Mutating a minibinder against the dockerin domain of endoglucanase D

The surface covered by the binder was a largely helical face of the dockerin domain of endoglucanase D from Acetivibrio thermocellus. Exposed leucines, valines and an isoleucine lay there among serines, threonines and positively charged side chains. All structures and binding effects described here were predicted by computation; none was measured in a laboratory.

Target sequence: NEVLYGDVNDDGKVNSTDLTLLKRYVLKAVSTLPSSKAEKNADVNRDGRVNSSDVTILSRYLIRVIEKLPI

Starting binder sequence: MKKVIRIALEIVDEMSDELSTMGLIAISLRVDDAIEKEAPPDEVDRLILGFLRIIYEIEKKAKNGIVSKKTAKDVLKKYLN

Computed backbone of the complex, before any changes:
Amino acid sequence: NEVLYGDVNDDGKVNSTDLTLLKRYVLKAVSTLPSSKAEKNADVNRDGRVNSSDVTILSRYLIRVIEKLPI
Amino acid sequence: MKKVIRIALEIVDEMSDELSTMGLIAISLRVDDAIEKEAPPDEVDRLILGFLRIIYEIEKKAKNGIVSKKTAKDVLKKYLN
């Protein structure tokens, strides 16, 4: 399995840096994610989109409200 | 964390009276940027996650994905004590 859900910056880890990048992407402060793999990783609810829902879900994962990704 | 809260309160004051999910994301990004600029590198992750818990508290008070500026500020002010 090549997908590490939540690894938005494609560095092999899932942490606050990924969330901050995802916020930038969703708010259009950056136009692209680093790779096509990053786009798959960012789609943490597997709905085929990378949007504000993914920010919410990743946020809850990082504060342990959600135990596992994807949802 | 109190400095983060004060920055957040200033940001919230600049925003419209009703805050959507996108509005809360925008506030949190501006707070993330401030933390990254001003906090010691070894504290950045802790502060971002700490503030994220406060955002979660604010989100729980939303109705139809909308929370008032006043409600957001009231939650933030609890963390200044």

The 81-residue binder laid its second and third helices across this face. Each round mutated the working design, meaning the best one so far, and was judged against it.

Round 1. Met22Asp in helix 2 and Glu59Leu in helix 3 were together predicted to be harmful. Met22 had rested against the target's Val26, whereas aspartate only grazed its Leu27 and Ser52. Leucine at 59 gave up a salt bridge to target Arg60. Either loss could have mattered, and the starting design stayed.

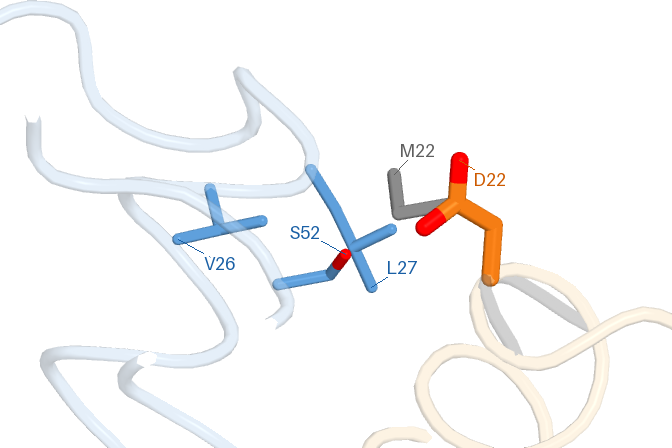
Met22Asp, with the old side chain in gray, the new one in orange, and target Val26, Leu27 and Ser52 in blue. These views use one predicted model apiece and draw its polar contacts as dashes; the text goes by what most predictions agree on, which may be fewer bonds.

Round 2. With Asp32Gln in helix 2 and Leu49Trp in helix 3, predicted binding was reduced. Glutamine hydrogen-bonded to target Thr20 and Lys23 but, being neutral, lost the salt bridge to the lysine. Tryptophan reached target Ile63 as well as Leu62. Nearby, the binder's Glu36 lost its salt bridge to target Arg24. Neither mutation was kept.

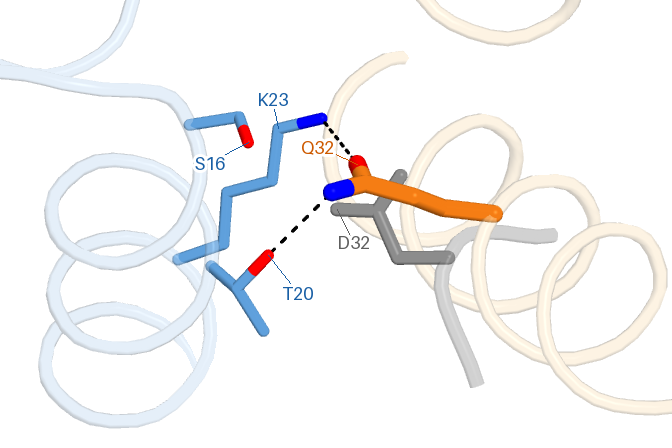
Asp32Gln beside target Ser16, Thr20 and Lys23.

Round 3. The predicted effect of Met15Ser with Thr21Glu was strongly positive, and both entered the working design. Thr21, in helix 2, had only brushed target Ser52 and Thr56; the longer glutamate hydrogen-bonded to both. Loop position 15 made no stable contact before or after, so Glu21 seemed the likelier cause, although neither mutation was tested alone.

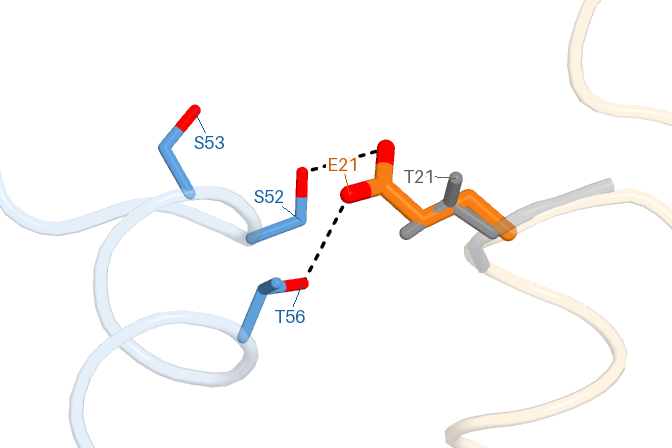
Thr21Glu with target Ser52, Ser53 and Thr56.

Round 4. Leu29Tyr, in helix 2, was predicted to be very harmful and was dropped. Tyrosine retained leucine's contacts with target Lys23, Arg24 and Leu27, reached Thr20 and hydrogen-bonded to Arg24. However, the binder's Asp33 lost its salt bridge to that arginine, and its Ala26 and Asp32 lost packing contacts. The larger ring probably crowded its neighbors.

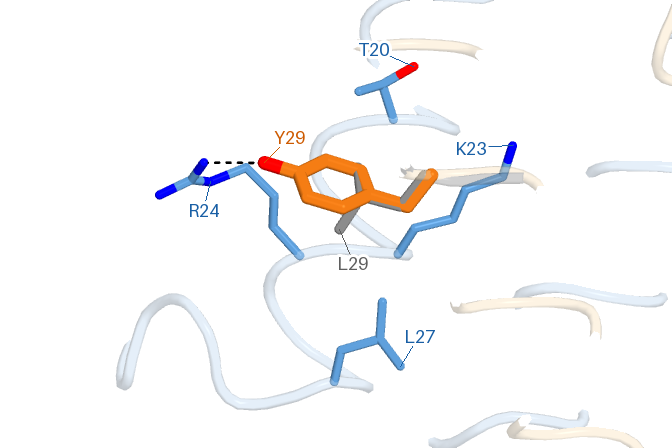
Leu29Tyr among target Thr20, Lys23, Arg24 and Leu27.

Round 5. Leu49Tyr greatly reduced predicted binding and was discarded. Like leucine, tyrosine lay against target Ser16 and Leu62, and it added a hydrogen bond to the Ser16 backbone. Meanwhile the binder's Asp45 and Arg53 lost their bonds to the backbone of target Ser16 and Ile63, respectively, suggesting that the ring unsettled helix 3.

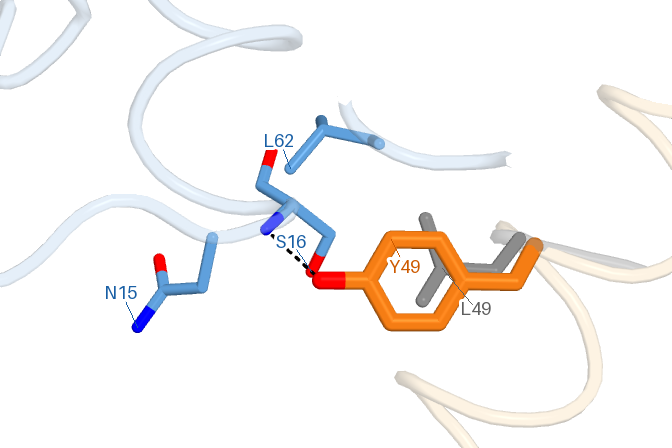
Leu49Tyr near target Asn15, Ser16 and Leu62.

Round 6. Leu52Glu, in helix 3, was predicted to be helpful and was carried forward. Leucine had touched target Leu19, Ser59 and Ile63. Glutamate gave up Ile63 but stayed against Leu19, hydrogen-bonded to Ser59 and formed a salt bridge with target Lys23. Its carboxylate apparently satisfied polar partners that leucine could not.

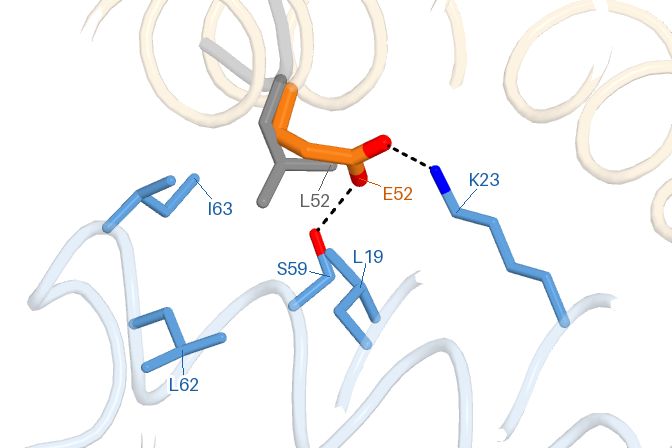
Leu52Glu with target Leu19, Lys23, Ser59 and Ile63.

Round 7. Pairing Leu29Gln with Ile48Tyr, in helix 3, had a negative predicted effect, and neither was retained. Both new side chains kept the old target partners: Lys23, Arg24 and Leu27 for position 29, and Ser16 for 48. The cost may have come from putting a polar amide against Leu27, or from contacts lost by the binder's Ala26, Asp32 and Asp45.

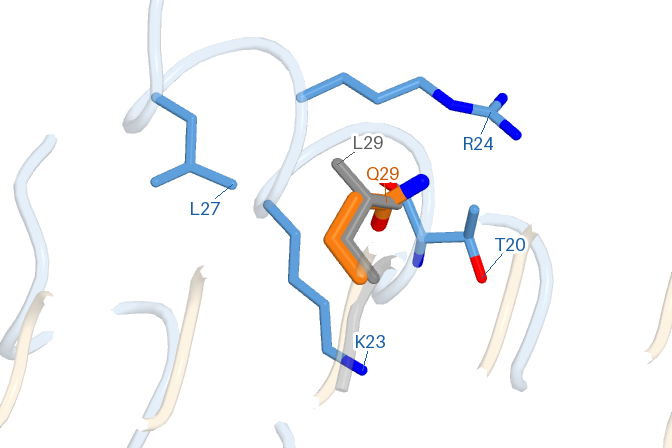
Leu29Gln beside target Thr20, Lys23, Arg24 and Leu27.

Round 8. Glu52Asn probably reduced predicted binding, so glutamate stayed. Asparagine preserved the hydrogen bond to target Ser59 but lost the Leu19 contact and the Lys23 salt bridge, as might be expected of a shorter, uncharged side chain.

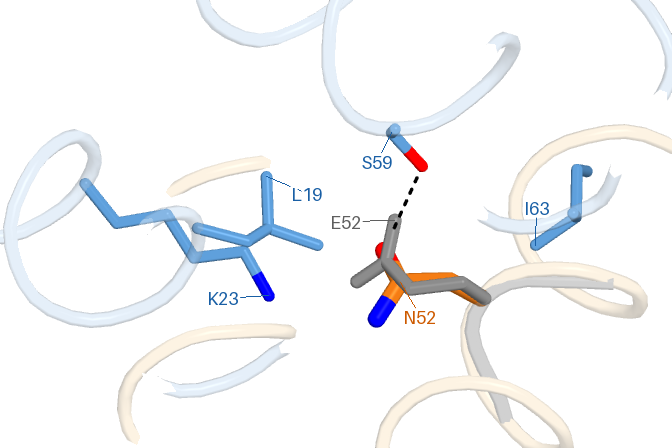
Glu52Asn with target Leu19, Lys23, Ser59 and Ile63.

Round 9. Asp32Leu and Glu36Asn, a turn apart on helix 2, were predicted to be very harmful as a pair and were rejected. The acids had formed salt bridges with target Lys23 and Arg24, respectively. Leucine merely leaned on Lys23, and asparagine hardly reached target Thr20. Losing charge complementarity with this basic patch was the likely explanation.

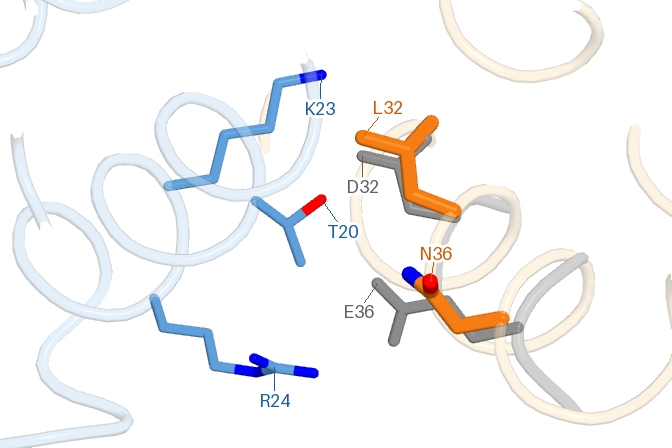
Asp32Leu and Glu36Asn with target Thr20, Lys23 and Arg24.

Round 10. Tyr56Trp, in helix 3, left predicted binding essentially unchanged. Tyrosine had covered target Arg60, Ile63 and Val65; tryptophan kept the two hydrophobic partners and left the arginine. Another aromatic ring seemed to serve about as well, and the working design retained tyrosine.

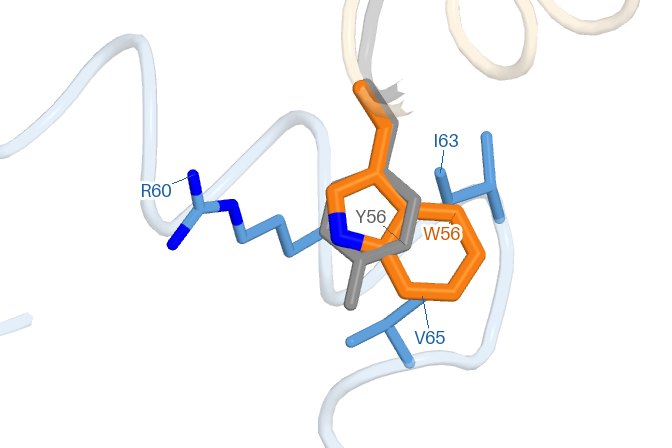
Tyr56Trp near target Arg60, Ile63 and Val65.

Round 11. For Ile25Leu with Ser28Trp, both in helix 2, the predicted effect was negative. Ile25 had spanned target Lys23, Leu27, Ser52 and Val55, while leucine traded the last two for Val26. Tryptophan lost serine's hydrogen bond to target Lys23 and offered little contact in return. Either mutation could have been responsible, and both were dropped.

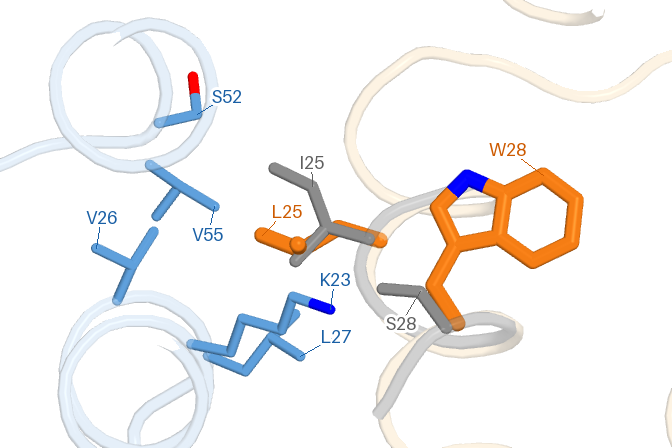
Ile25Leu and Ser28Trp with target Lys23, Val26, Leu27, Ser52 and Val55.

Round 12. When Ile25Leu was combined with Asp32Tyr, predicted binding was sharply reduced. Leucine again lost target Ser52, and tyrosine lay against target Thr20 and Lys23 without aspartate's salt bridge. The binder's Glu21 also lost its hydrogen bonds, so the disturbance appeared to extend along helix 2. The working design stood.

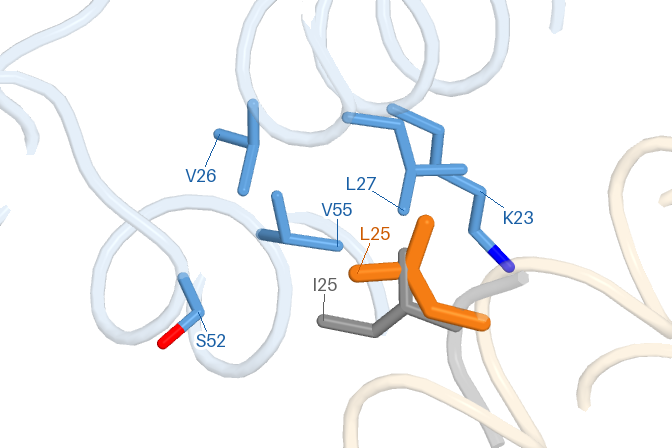
Ile25Leu among target Lys23, Val26, Leu27, Ser52 and Val55.

Round 13. Ala39Asn in a loop and Glu43Asp in helix 3 slightly improved predicted binding, and both were kept. Neither position had a lasting contact with the target before or after, so the contacts did not explain this small gain.

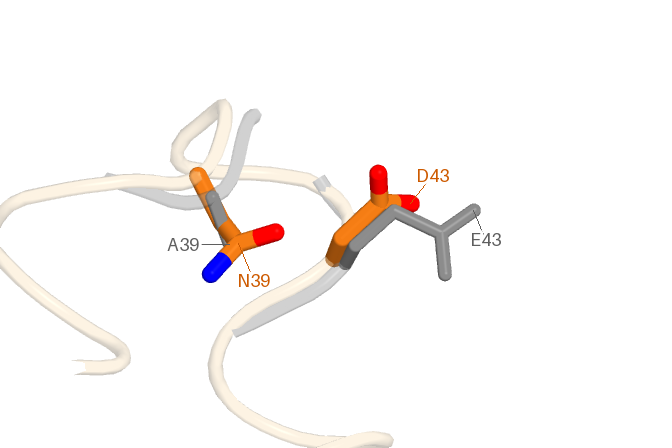
Ala39Asn and Glu43Asp, with no target residue near enough to draw.

Round 14. Ile25Tyr with Ile48Ser had a strongly negative predicted effect and was set aside. Tyrosine kept target Val55 and hydrogen-bonded to Thr56, but abandoned Lys23, Leu27 and Ser52, while the binder's Glu21 also let go of that serine. The small Ser48 scarcely reached target Ser16, where isoleucine had packed. Both sites seemed to fit less well.

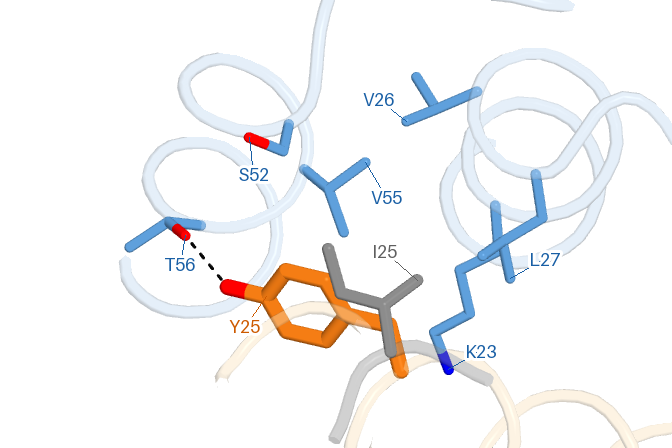
Ile25Tyr with target Lys23, Leu27, Ser52, Val55 and Thr56.

Round 15. Glu21Thr, which restored the starting residue, was predicted to be harmful in combination with Glu52Asn. Threonine lost the hydrogen bonds to target Ser52 and Thr56, and asparagine again held only target Ser59. This was consistent with a role for both glutamates, which remained in the working design.

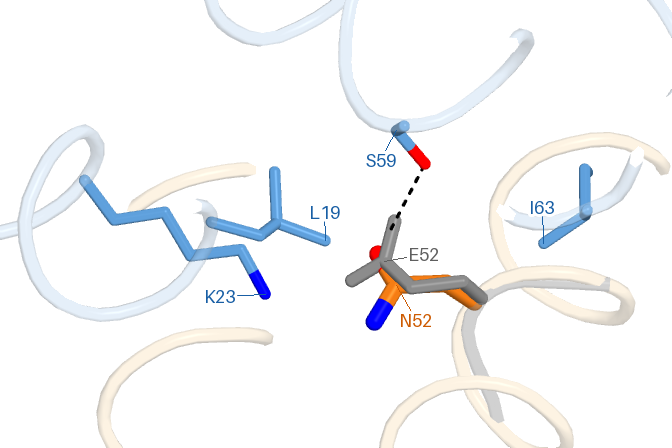
Glu52Asn beside target Leu19, Lys23, Ser59 and Ile63.

Round 16. Predicted binding was much reduced by Met22Val with Tyr56Ile, and neither was adopted. Methionine had been lying against target Val26 and Leu27, but valine only skimmed Leu27. Isoleucine at 56 held target Arg60 and Ile63 but missed Val65. The shorter, branched side chains probably lacked the necessary reach.

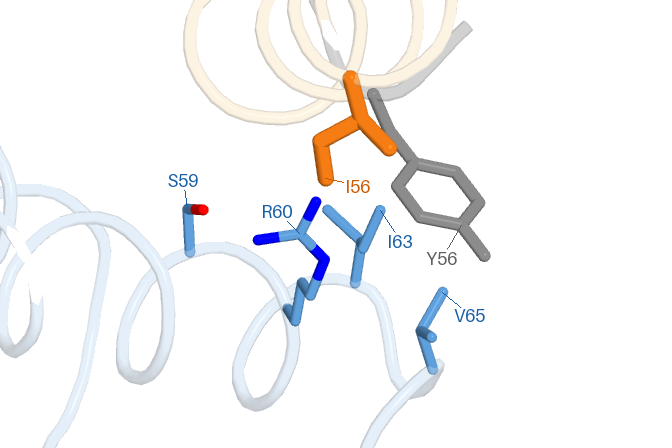
Tyr56Ile near target Ser59, Arg60, Ile63 and Val65.

Round 17. Glu21Asp together with Glu52Asn had a negative predicted effect and was not kept. Aspartate retained the charge and the hydrogen bond to target Ser52 but, a methylene shorter, missed Thr56. Asparagine once more lost target Leu19 and Lys23. Since Glu52Asn alone was probably unfavorable, aspartate's share remained uncertain.

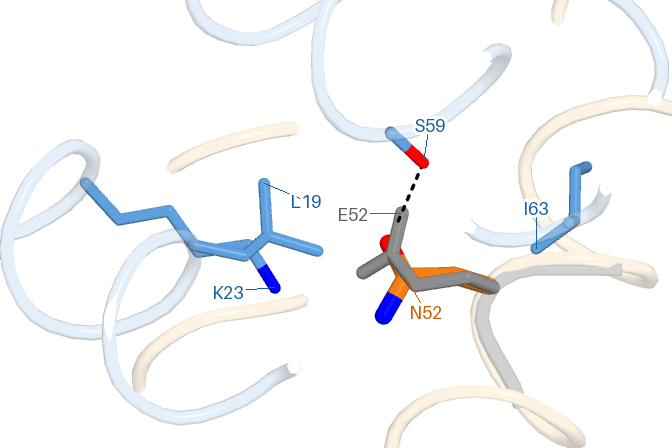
Glu52Asn among target Leu19, Lys23, Ser59 and Ile63.

Round 18. Ile25Met and Tyr56Leu were jointly predicted to be very harmful, leaving the working design as it was. Methionine exchanged target Lys23 for Val26, and the binder's Glu21 lost its bond to target Thr56. Leucine at 56, like isoleucine earlier, missed target Val65. That hinted at a preference for an aromatic ring, though neither aliphatic replacement was tested alone.

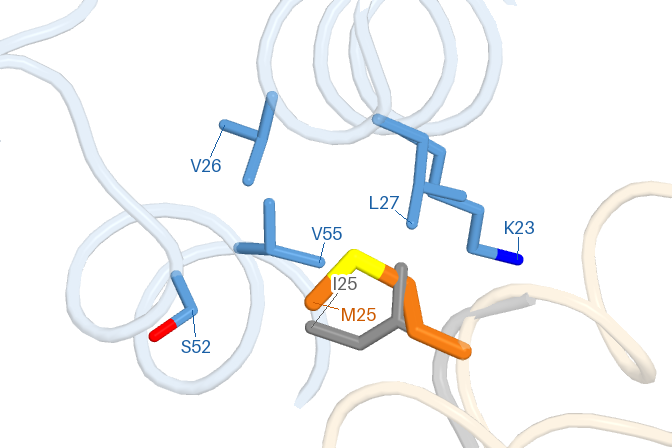
Ile25Met with target Lys23, Val26, Leu27, Ser52 and Val55.

The best design overall came from round 13 and carried Met15Ser, Thr21Glu, Ala39Asn, Glu43Asp and Leu52Glu. Its predicted binding was greatly improved over the start, and its interface was modelled with confidence.

Final binder sequence: MKKVIRIALEIVDESSDELSEMGLIAISLRVDDAIEKENPPDDVDRLILGFERIIYEIEKKAKNGIVSKKTAKDVLKKYLN

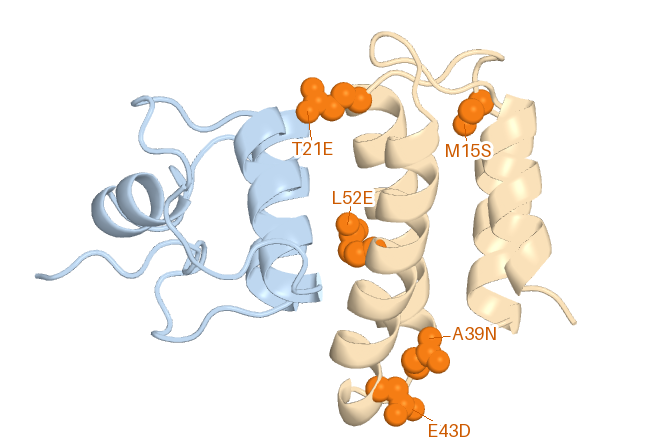
The final complex, with the target in pale blue, the binder in pale orange and the mutated side chains as orange spheres.

The predictions favored a binder that met the target's basic and hydroxyl-bearing residues with acids. On the binder, Asp32 and Glu52 paired with target Lys23, Asp33 and Glu36 with target Arg24, and Glu59 with target Arg60. Glu21 was long enough to span target Ser52 and Thr56, while the binder's Ser28 and Asp45 hydrogen-bonded to target Lys23 and Ser16. Of these polar positions, only 52 was tested by single mutations.

Between the acids, the predictions favored aliphatic binder residues: Met22, Ile25 and Leu29 around target Leu27, and Ile48 and Leu49 by target Ser16. Binder position 56 did best with tyrosine or tryptophan over target Ile63 and Val65. The clearest thing to avoid was tyrosine at binder position 29 or 49, where a new hydrogen bond came with the loss of neighboring contacts. Paired mutations also argued, less directly, against removing the interface acids, replacing Ile25 or shortening the side chains at 22, 48 and 56.